Interface edits in a minibinder designed against a PemK/MazF family toxin

Target, a type II toxin-antitoxin system PemK/MazF family toxin from a candidate division KSB1 bacterium: MKSLRIRRGEIYLAQLFEFPHEDETAVGKERPVLVVQNDEDNDNQHYPFVIVAPFSTKKLDRVYKQDVALKAGEGGLGSDSKILLGILRTILKSDLIRRLGKLNKQRLEEVNIKLFRELGFLER

Starting binder, 81 residues: SENLSEEEYLEKFSKAAEAVAKGKNARKIGKEVAELVANNPKAKRAFKKFFQKNYKNPKYKDFFGEALVALLSIIVARRLQ

In silico complex, binder last:
């Protein structure tokens, strides 16, 4: 079977079974996720995993340095949200349900810088 | 010698970033840099200095992007721990 073409910077609705969140009543959530994995691995039909960062619509008055805040309409998302770059997850590509949109180049550059910060390369 | 100093790594990364900015293969160069950074403390410190000085320069975005995605792959594969 030919898999869907997954590209870095795209946003998908995904099934996340475990996810640190501030609303403890939810289990087995579907959430938007940003694909951050390199496209060589995305294109590899024999590699079943993808690295993602989840979105949250909660606590938007608390955007941490590692978060990227988005406005409604960005990336195909209907509500204001933030990308949680501090809690990257590896999931199955088959856990991606449908494509919602993509970040523009400027937003993806912002994500890249903040990921370097999380890896310890930008502290001052 | 066979081991580079931190300063020699810094020069190497500066030259790599310039090569990518001039159109050399960003993916290959980024992967090579990521392997050095993931496996060598001097290379890691040099790359940190280079990144902190240059992360806002748009001509290096492809270099940093490819180095980042290669580093993420290495780190997630848990090869460093």
């Amino acid at each position: 079977m030919k898999s869907l073409r997954i590209r870095r910077g795209e946003i998908y609705l995904a099934q996340l079974f475990e996810f640190p969140h501030e609303d403890e009543t939810a289990v087995g959530k579907e959430r938007p996720v940003l694909v951050v994995q390199n496209d060589e691995d995305n294109d590899n039909q024999h590699y079943p995993f993808v690295i993602v960062a989840p979105f949250s619509t909660k606590k938007l008055d608390r955007v941490y340095k590692q978060d990227v805040a988005l406005k409604a309409g960005e990336g195909g998302l209907g509500s204001d949200s933030k990308i949680l770059l501090g809690i990257l997850r590896t999931i199955l590509k088959s856990d991606l349900i449908r494509r919602l949109g993509k970040l523009n180049k400027q937003r993806l550059e912002e994500v890249n810088i903040k990921l370097f910060r999380e890896l310890g390369f930008l502290e001052r | 010698s066979e081991n580079l100093s931190e300063e020699e790594y810094l020069e190497k990364f500066s030259k790599a970033a310039e090569a990518v900015a001039k159109g050399k293969n960003a993916r290959k160069i980024g992967k090579e840099v990521a392997e050095l950074v993931a496996n060598n403390p001097k290379a890691k410190r040099a790359f940190k200095k280079f990144f902190q000085k240059n992360y806002k320069n748009p001509k290096y975005k492809d270099f940093f992007g490819e180095a980042l995605v290669a580093l993420l792959s290495i780190i997630v594969a848990r090869r460093l721990q």

The site comprised a hydrophobic stretch near the target's C-terminus, from Ile113 to Leu122, and a neighboring surface including Arg8, Asn38, Glu40 and Ile51. All structures and outcomes were model predictions, and experiments might show different effects. Each trial was compared with the reference, the best design up to that point.

Trial 1 made Q52K/G65S. Binder Gln52, in helix 3, lay against target Leu122, while Gly65, in helix 4, grazed target Asn112. With these edits, predicted binding was comparable, and the reference was kept. Lysine and serine reproduced the old contacts, apparently adding little.

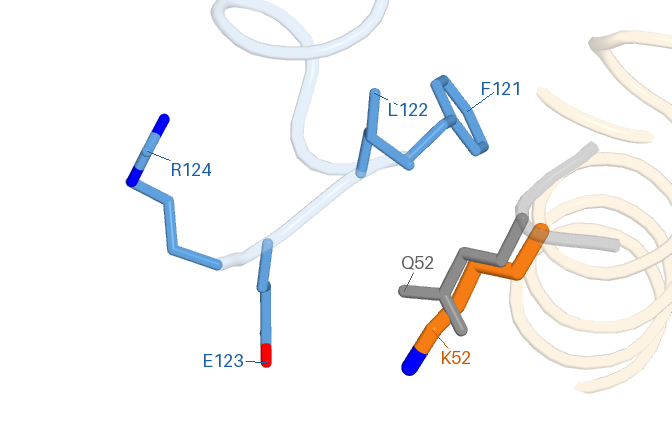
Q52K near target Leu122 and Glu123, with the old side chain gray, the new one orange and target residues blue. Each close-up shows one of several predicted models, with close polar atoms joined by dashes; the text follows the consensus of the predictions, so the two can differ.

Trial 2 made F47L/Y55A. Binder Phe47, in helix 3, contacted target Phe116 and Phe121, and the loop residue Tyr55 covered target Ile113 and Leu122. Modelled association was strongly disfavored relative to the reference. No reliable complex emerged. Removing both rings probably left the hydrophobic patch poorly covered, although their contributions could not be separated.

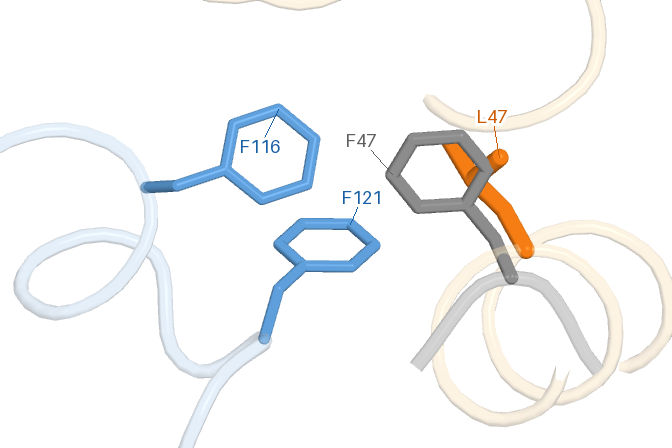
F47L with target Phe116 and Phe121.

Trial 3 made Q52D, replacing the glutamine against target Leu122. The binder's predicted hold loosened greatly, and its placement became uncertain. Aspartate is shorter and negatively charged, so it may have lost the packing and been repelled by target Glu123, unlike the lysine tolerated earlier.

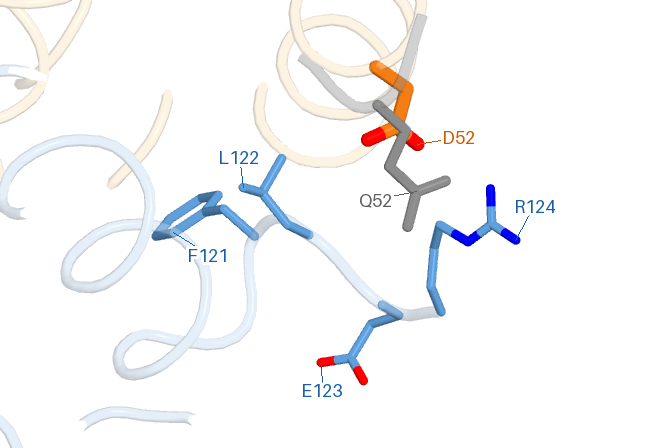
Q52D near target Leu122 and Glu123.

Trial 4 made K31R in helix 2, where the lysine formed a salt bridge with target Glu40. Given this edit, the binder was predicted to bind no differently, and the reference stood. Arginine retained the bridge, suggesting that either cation served.

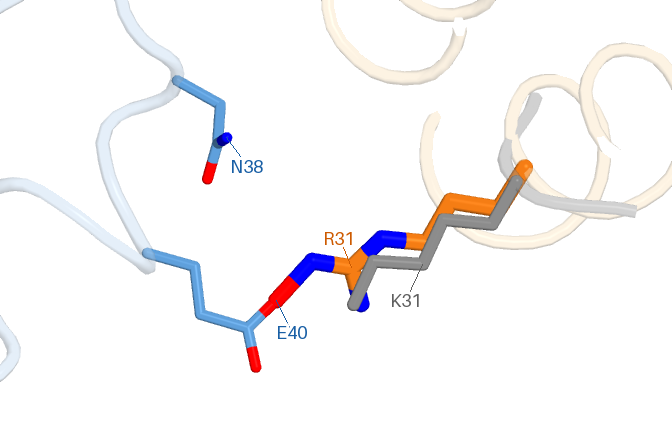
K31R with target Asn38 and Glu40.

Trial 5 made L68Q in helix 4, where the leucine nestled against target Asn112, Leu115 and Phe116. The edit was very harmful to predicted binding. No dependable binding mode remained, plausibly because a polar amide was costly to bury among largely nonpolar neighbors.

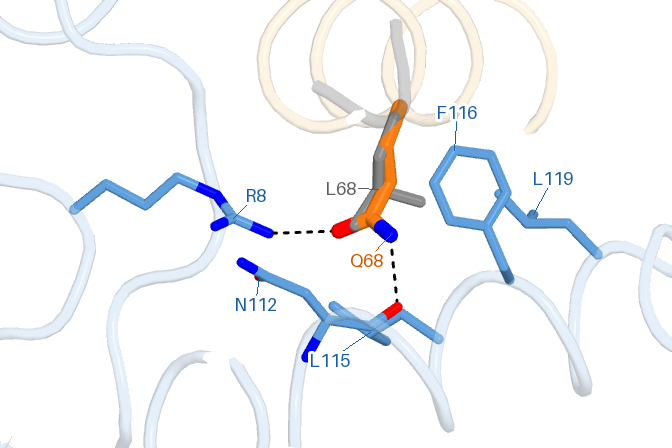
L68Q among target Asn112, Leu115 and Phe116.

Trial 6 made K48I/F51Y/L68M/V69L. In helix 3, Lys48 touched target Phe121 and paired with Glu123, and Phe51 met target Phe116, Phe121 and Leu122. In helix 4, Leu68 occupied the position just described, and Val69 touched target Arg8 and Asn38. This binder was expected to bind far less avidly than the reference. The model could not place it confidently. A lost charge, an added hydroxyl or altered packing could each have contributed.

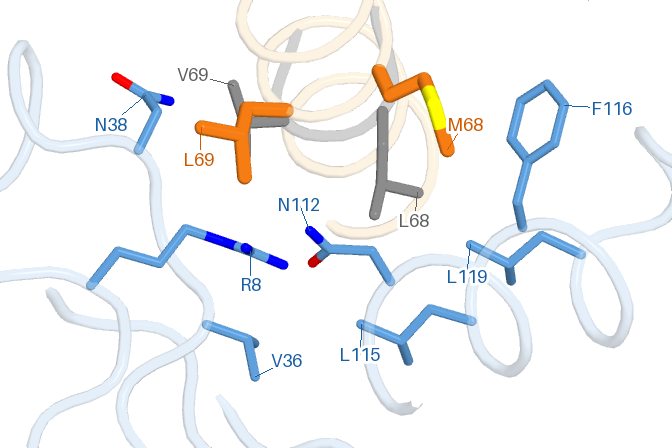
L68M/V69L near target Arg8, Asn38, Leu115 and Phe116.

Trial 7 made K48N/Y55L/K61H/L68W. Binder Lys48 and Lys61 formed salt bridges with target Glu123 and Glu109, respectively, with Lys61 also near target Lys105; Tyr55 and Leu68 covered the hydrophobic stretch. With these edits, predicted binding was much poorer. No convincing complex formed. Weakened charge pairing and crowding by tryptophan were both plausible causes, but neither was isolated.

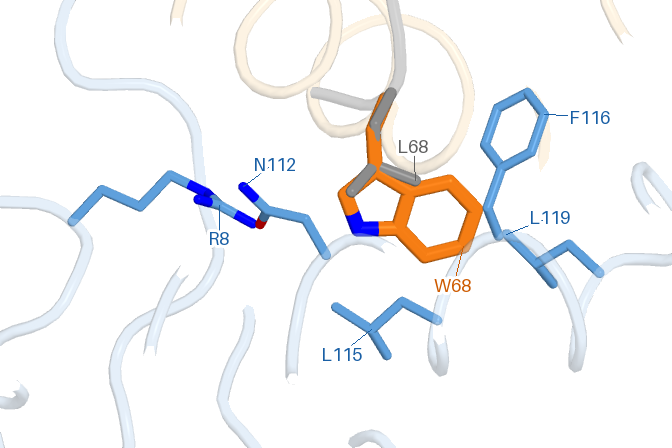
L68W among target Asn112, Leu115 and Phe116.

Trial 8 made V37F/G65D. Binder Val37, in helix 2, rested on target Phe121, and Gly65 scarcely reached target Asn112. Predicted association was favored, and this variant became the reference. Phe37 still contacted Phe121, while Asp65 gained a hydrogen bond to Asn112 that serine had not made. Elsewhere, binder Lys31 lost its bridge to Glu40 and binder Gln52 its packing on Leu122. Either the new bond or the larger ring might have outweighed those losses.

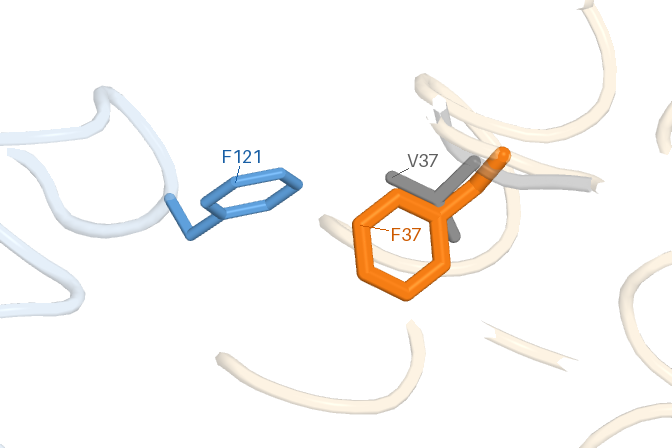
V37F beside target Phe121.

Trial 9 made L72R in helix 4, where the leucine abutted target Val36. The modelled hold loosened sharply, leaving no trustworthy orientation. A long cation probably fitted badly on this nonpolar surface, particularly with target Arg8 nearby.

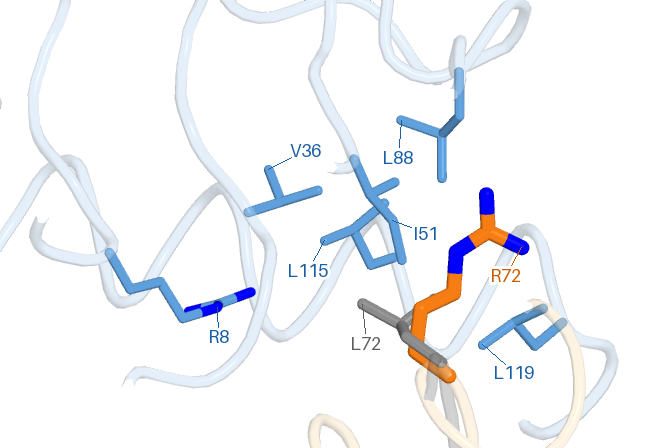
L72R laid onto the earlier design's pose, near target Arg8, Val36 and Leu115.

Trial 10 made K48E, replacing the lysine that lay on target Phe121 and paired with Glu123. Given this edit, the binder was predicted to bind far worse. It had no well-defined position on the target, presumably because charge reversal turned attraction to Glu123 into repulsion.

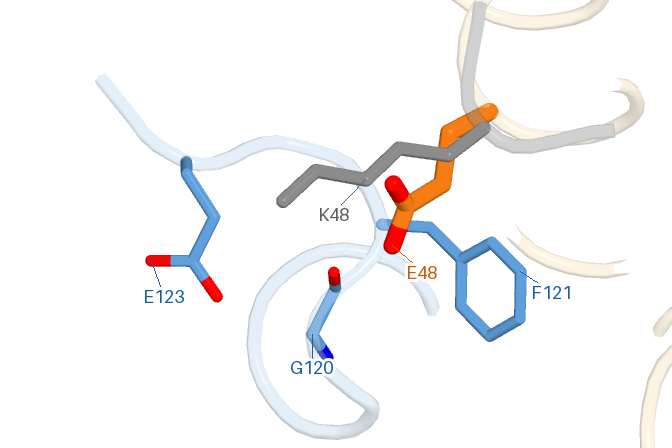
K48E near target Phe121 and Glu123.

Trial 11 made V76S in helix 4, where the valine touched target Ile51 and Thr90. The edit was beneficial for predicted binding and was carried into the reference. Serine kept the Ile51 contact and hydrogen-bonded to Thr90, and binder Leu80 now packed against Thr90 as well. A small hydroxyl-bearing side chain seemed to suit this partly polar spot.

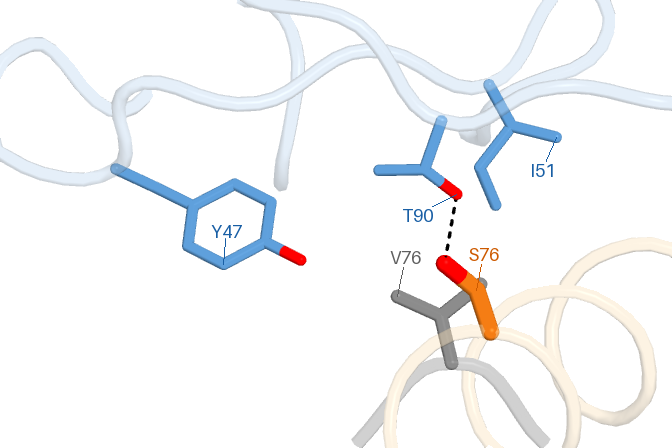
V76S with target Tyr47, Ile51 and Thr90.

Trial 12 made Y55R, replacing the ring over target Ile113 and Leu122. This binder was expected to bind much less avidly than the reference. Arginine only brushed those residues. Binder Arg79 gained a hydrogen bond to the backbone of target Leu88 but approached the like-charged Arg89, and binder Ser73 lost its bond to target Asp41. Poorer hydrophobic coverage was the likeliest cause.

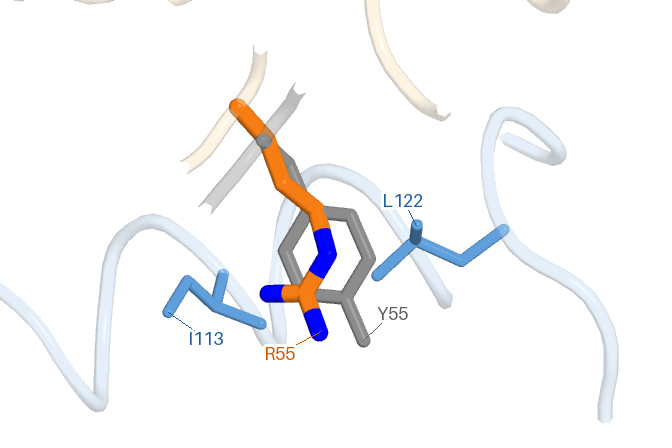
Y55R with target Ile113 and Leu122.

Trial 13 made K44R in helix 3, where the lysine lay along target Phe121. With this edit, predicted binding was comparable, so it was not retained. Arginine preserved the packing and added a hydrogen bond to the backbone of target Leu119, without evident benefit.

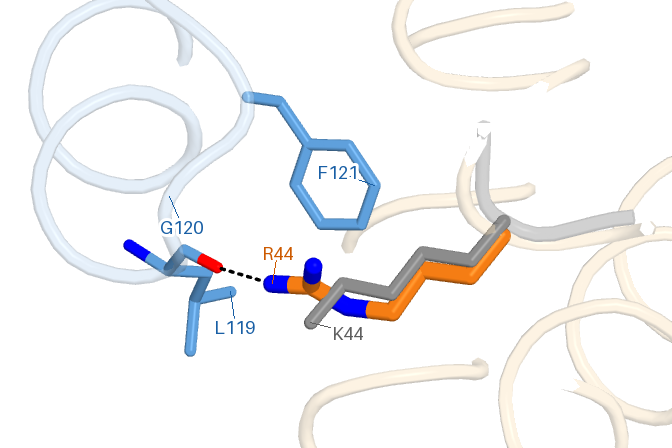
K44R near target Leu119, Gly120 and Phe121.

Trial 14 made Q52E/Y55L/L68Y/L80M. Binder Gln52 by then hydrogen-bonded to the backbone of target Phe121, Tyr55 and Leu68 held their hydrophobic contacts, and Leu80, in helix 4, touched target Phe49 and Thr90. Computed association was heavily disfavored, and no credible arrangement was found. An acid at 52 and replacements at 55 and 68 echoed earlier setbacks, but the blame could not be apportioned.

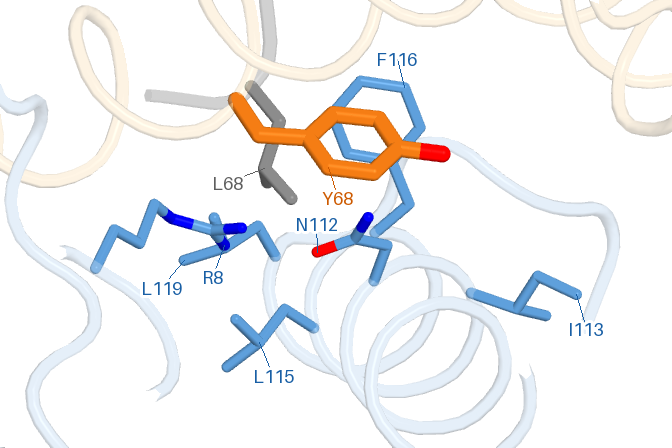
L68Y among target Asn112, Leu115 and Phe116.

Trial 15 made F37V/K44R/A67V/S73A. Binder Phe37 and Lys44 both contacted target Phe121. In helix 4, Ala67 had no consistent target partner, and Ser73 hydrogen-bonded to target Asn38 and Asp41. The predicted hold tightened, and all four edits entered the reference. Val37 and Arg44 stayed on Phe121, Val67 still lacked a steady contact, and Ala73 only skimmed Asn38, Asp41 and Ile51. The contacts did not explain the gain, though helix stabilization by alanine was one possibility. The return to valine suggested that Phe37 had been dispensable.

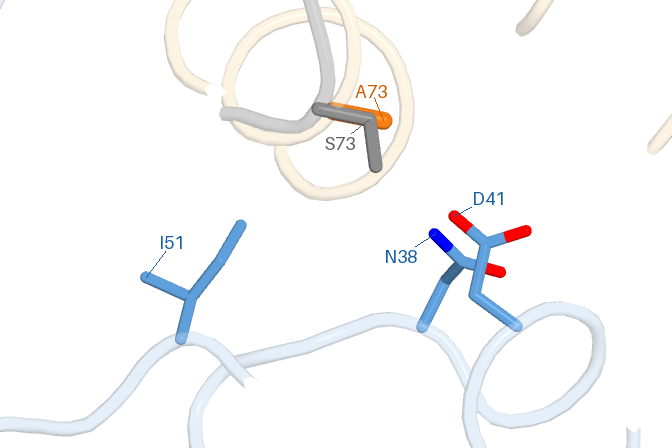
S73A with target Asn38, Asp41 and Ile51.

Trial 16 made L68W/L71W in helix 4. Leu68 met target Asn112, Leu115 and Phe116, and Leu71 met target Leu119 and Phe121. Given these edits, the binder was predicted to bind much worse. Its docking became unreliable, probably because the two indole rings exceeded the available space.

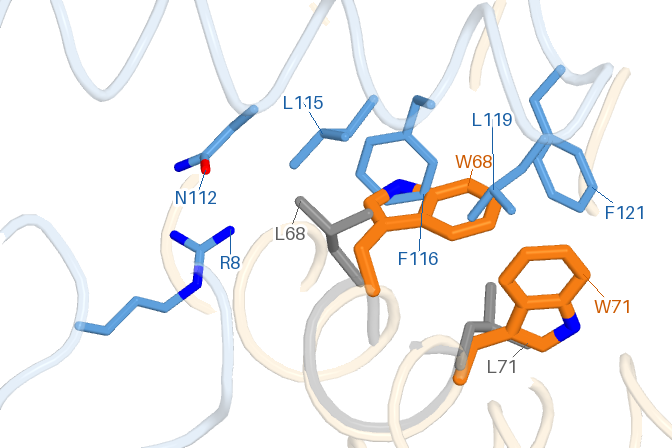
L68W/L71W laid onto the earlier design's pose, near target Phe116, Leu119 and Phe121.

Trial 17 made L68Y/A73I. Leu68 retained the same partners, and Ala73 made glancing contact with target Asn38, Asp41 and Ile51. The pair was severely harmful to predicted binding, and no confident complex resulted. Either larger side chain may have pushed helix 4 away from the target.

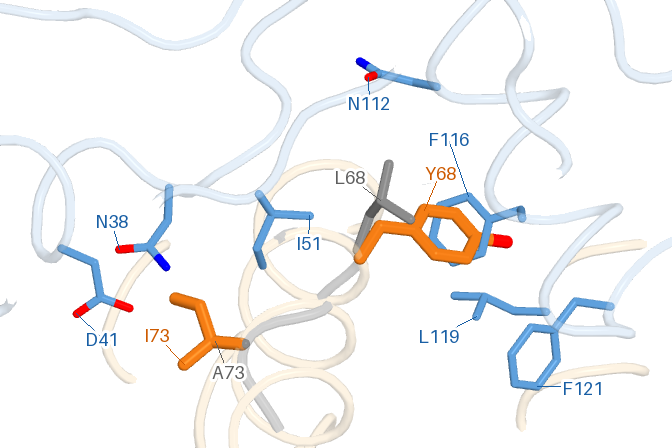
L68Y/A73I laid onto the earlier design's pose, near target Asn38, Asp41, Asn112 and Phe116.

The best design came from trial 15 and differed from the start by K44R/G65D/A67V/S73A/V76S. It had a confidently modelled interface, including the restored bridge from binder Lys31 to target Glu40, and was predicted to bind far better than the start.

Final binder: SENLSEEEYLEKFSKAAEAVAKGKNARKIGKEVAELVANNPKARRAFKKFFQKNYKNPKYKDFFDEVLVALLAIISARRLQ

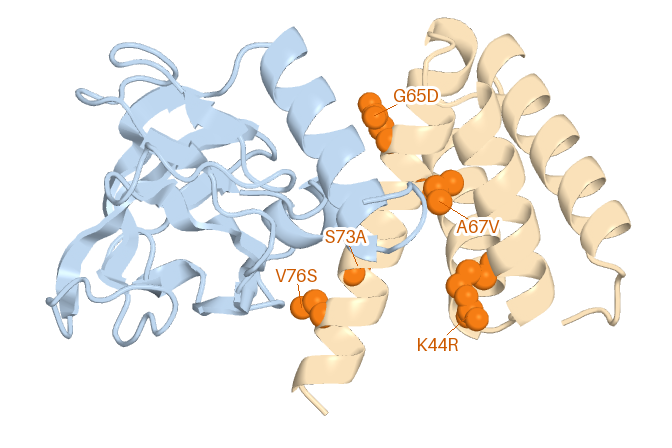
The final complex, with the target pale blue, the binder pale orange and side chains differing from the start as orange spheres.

Overall, the predictions favored close hydrophobic coverage of target Ile113, Leu115, Phe116, Leu119, Phe121 and Leu122. The binder supplied this through aromatic rings at 47, 51, 55 and 64, valine at 37 and leucines at 68 and 71, with Leu72 covering target Val36. Single edits supported Tyr55, Leu68 and Leu72 most directly, and every variant replacing Leu68 fared far worse. Around this core, the predictions favored serine at 76 for target Thr90 and, less certainly, aspartate at 65 for target Asn112 and a small residue at 73. Lysine and arginine were interchangeable at 31 and 44. They argued against acids at 48 or 52 near target Glu123, glutamine at 68, arginine at 55 or 72 and, on evidence from combined edits only, bulky aromatics at 68 and 71.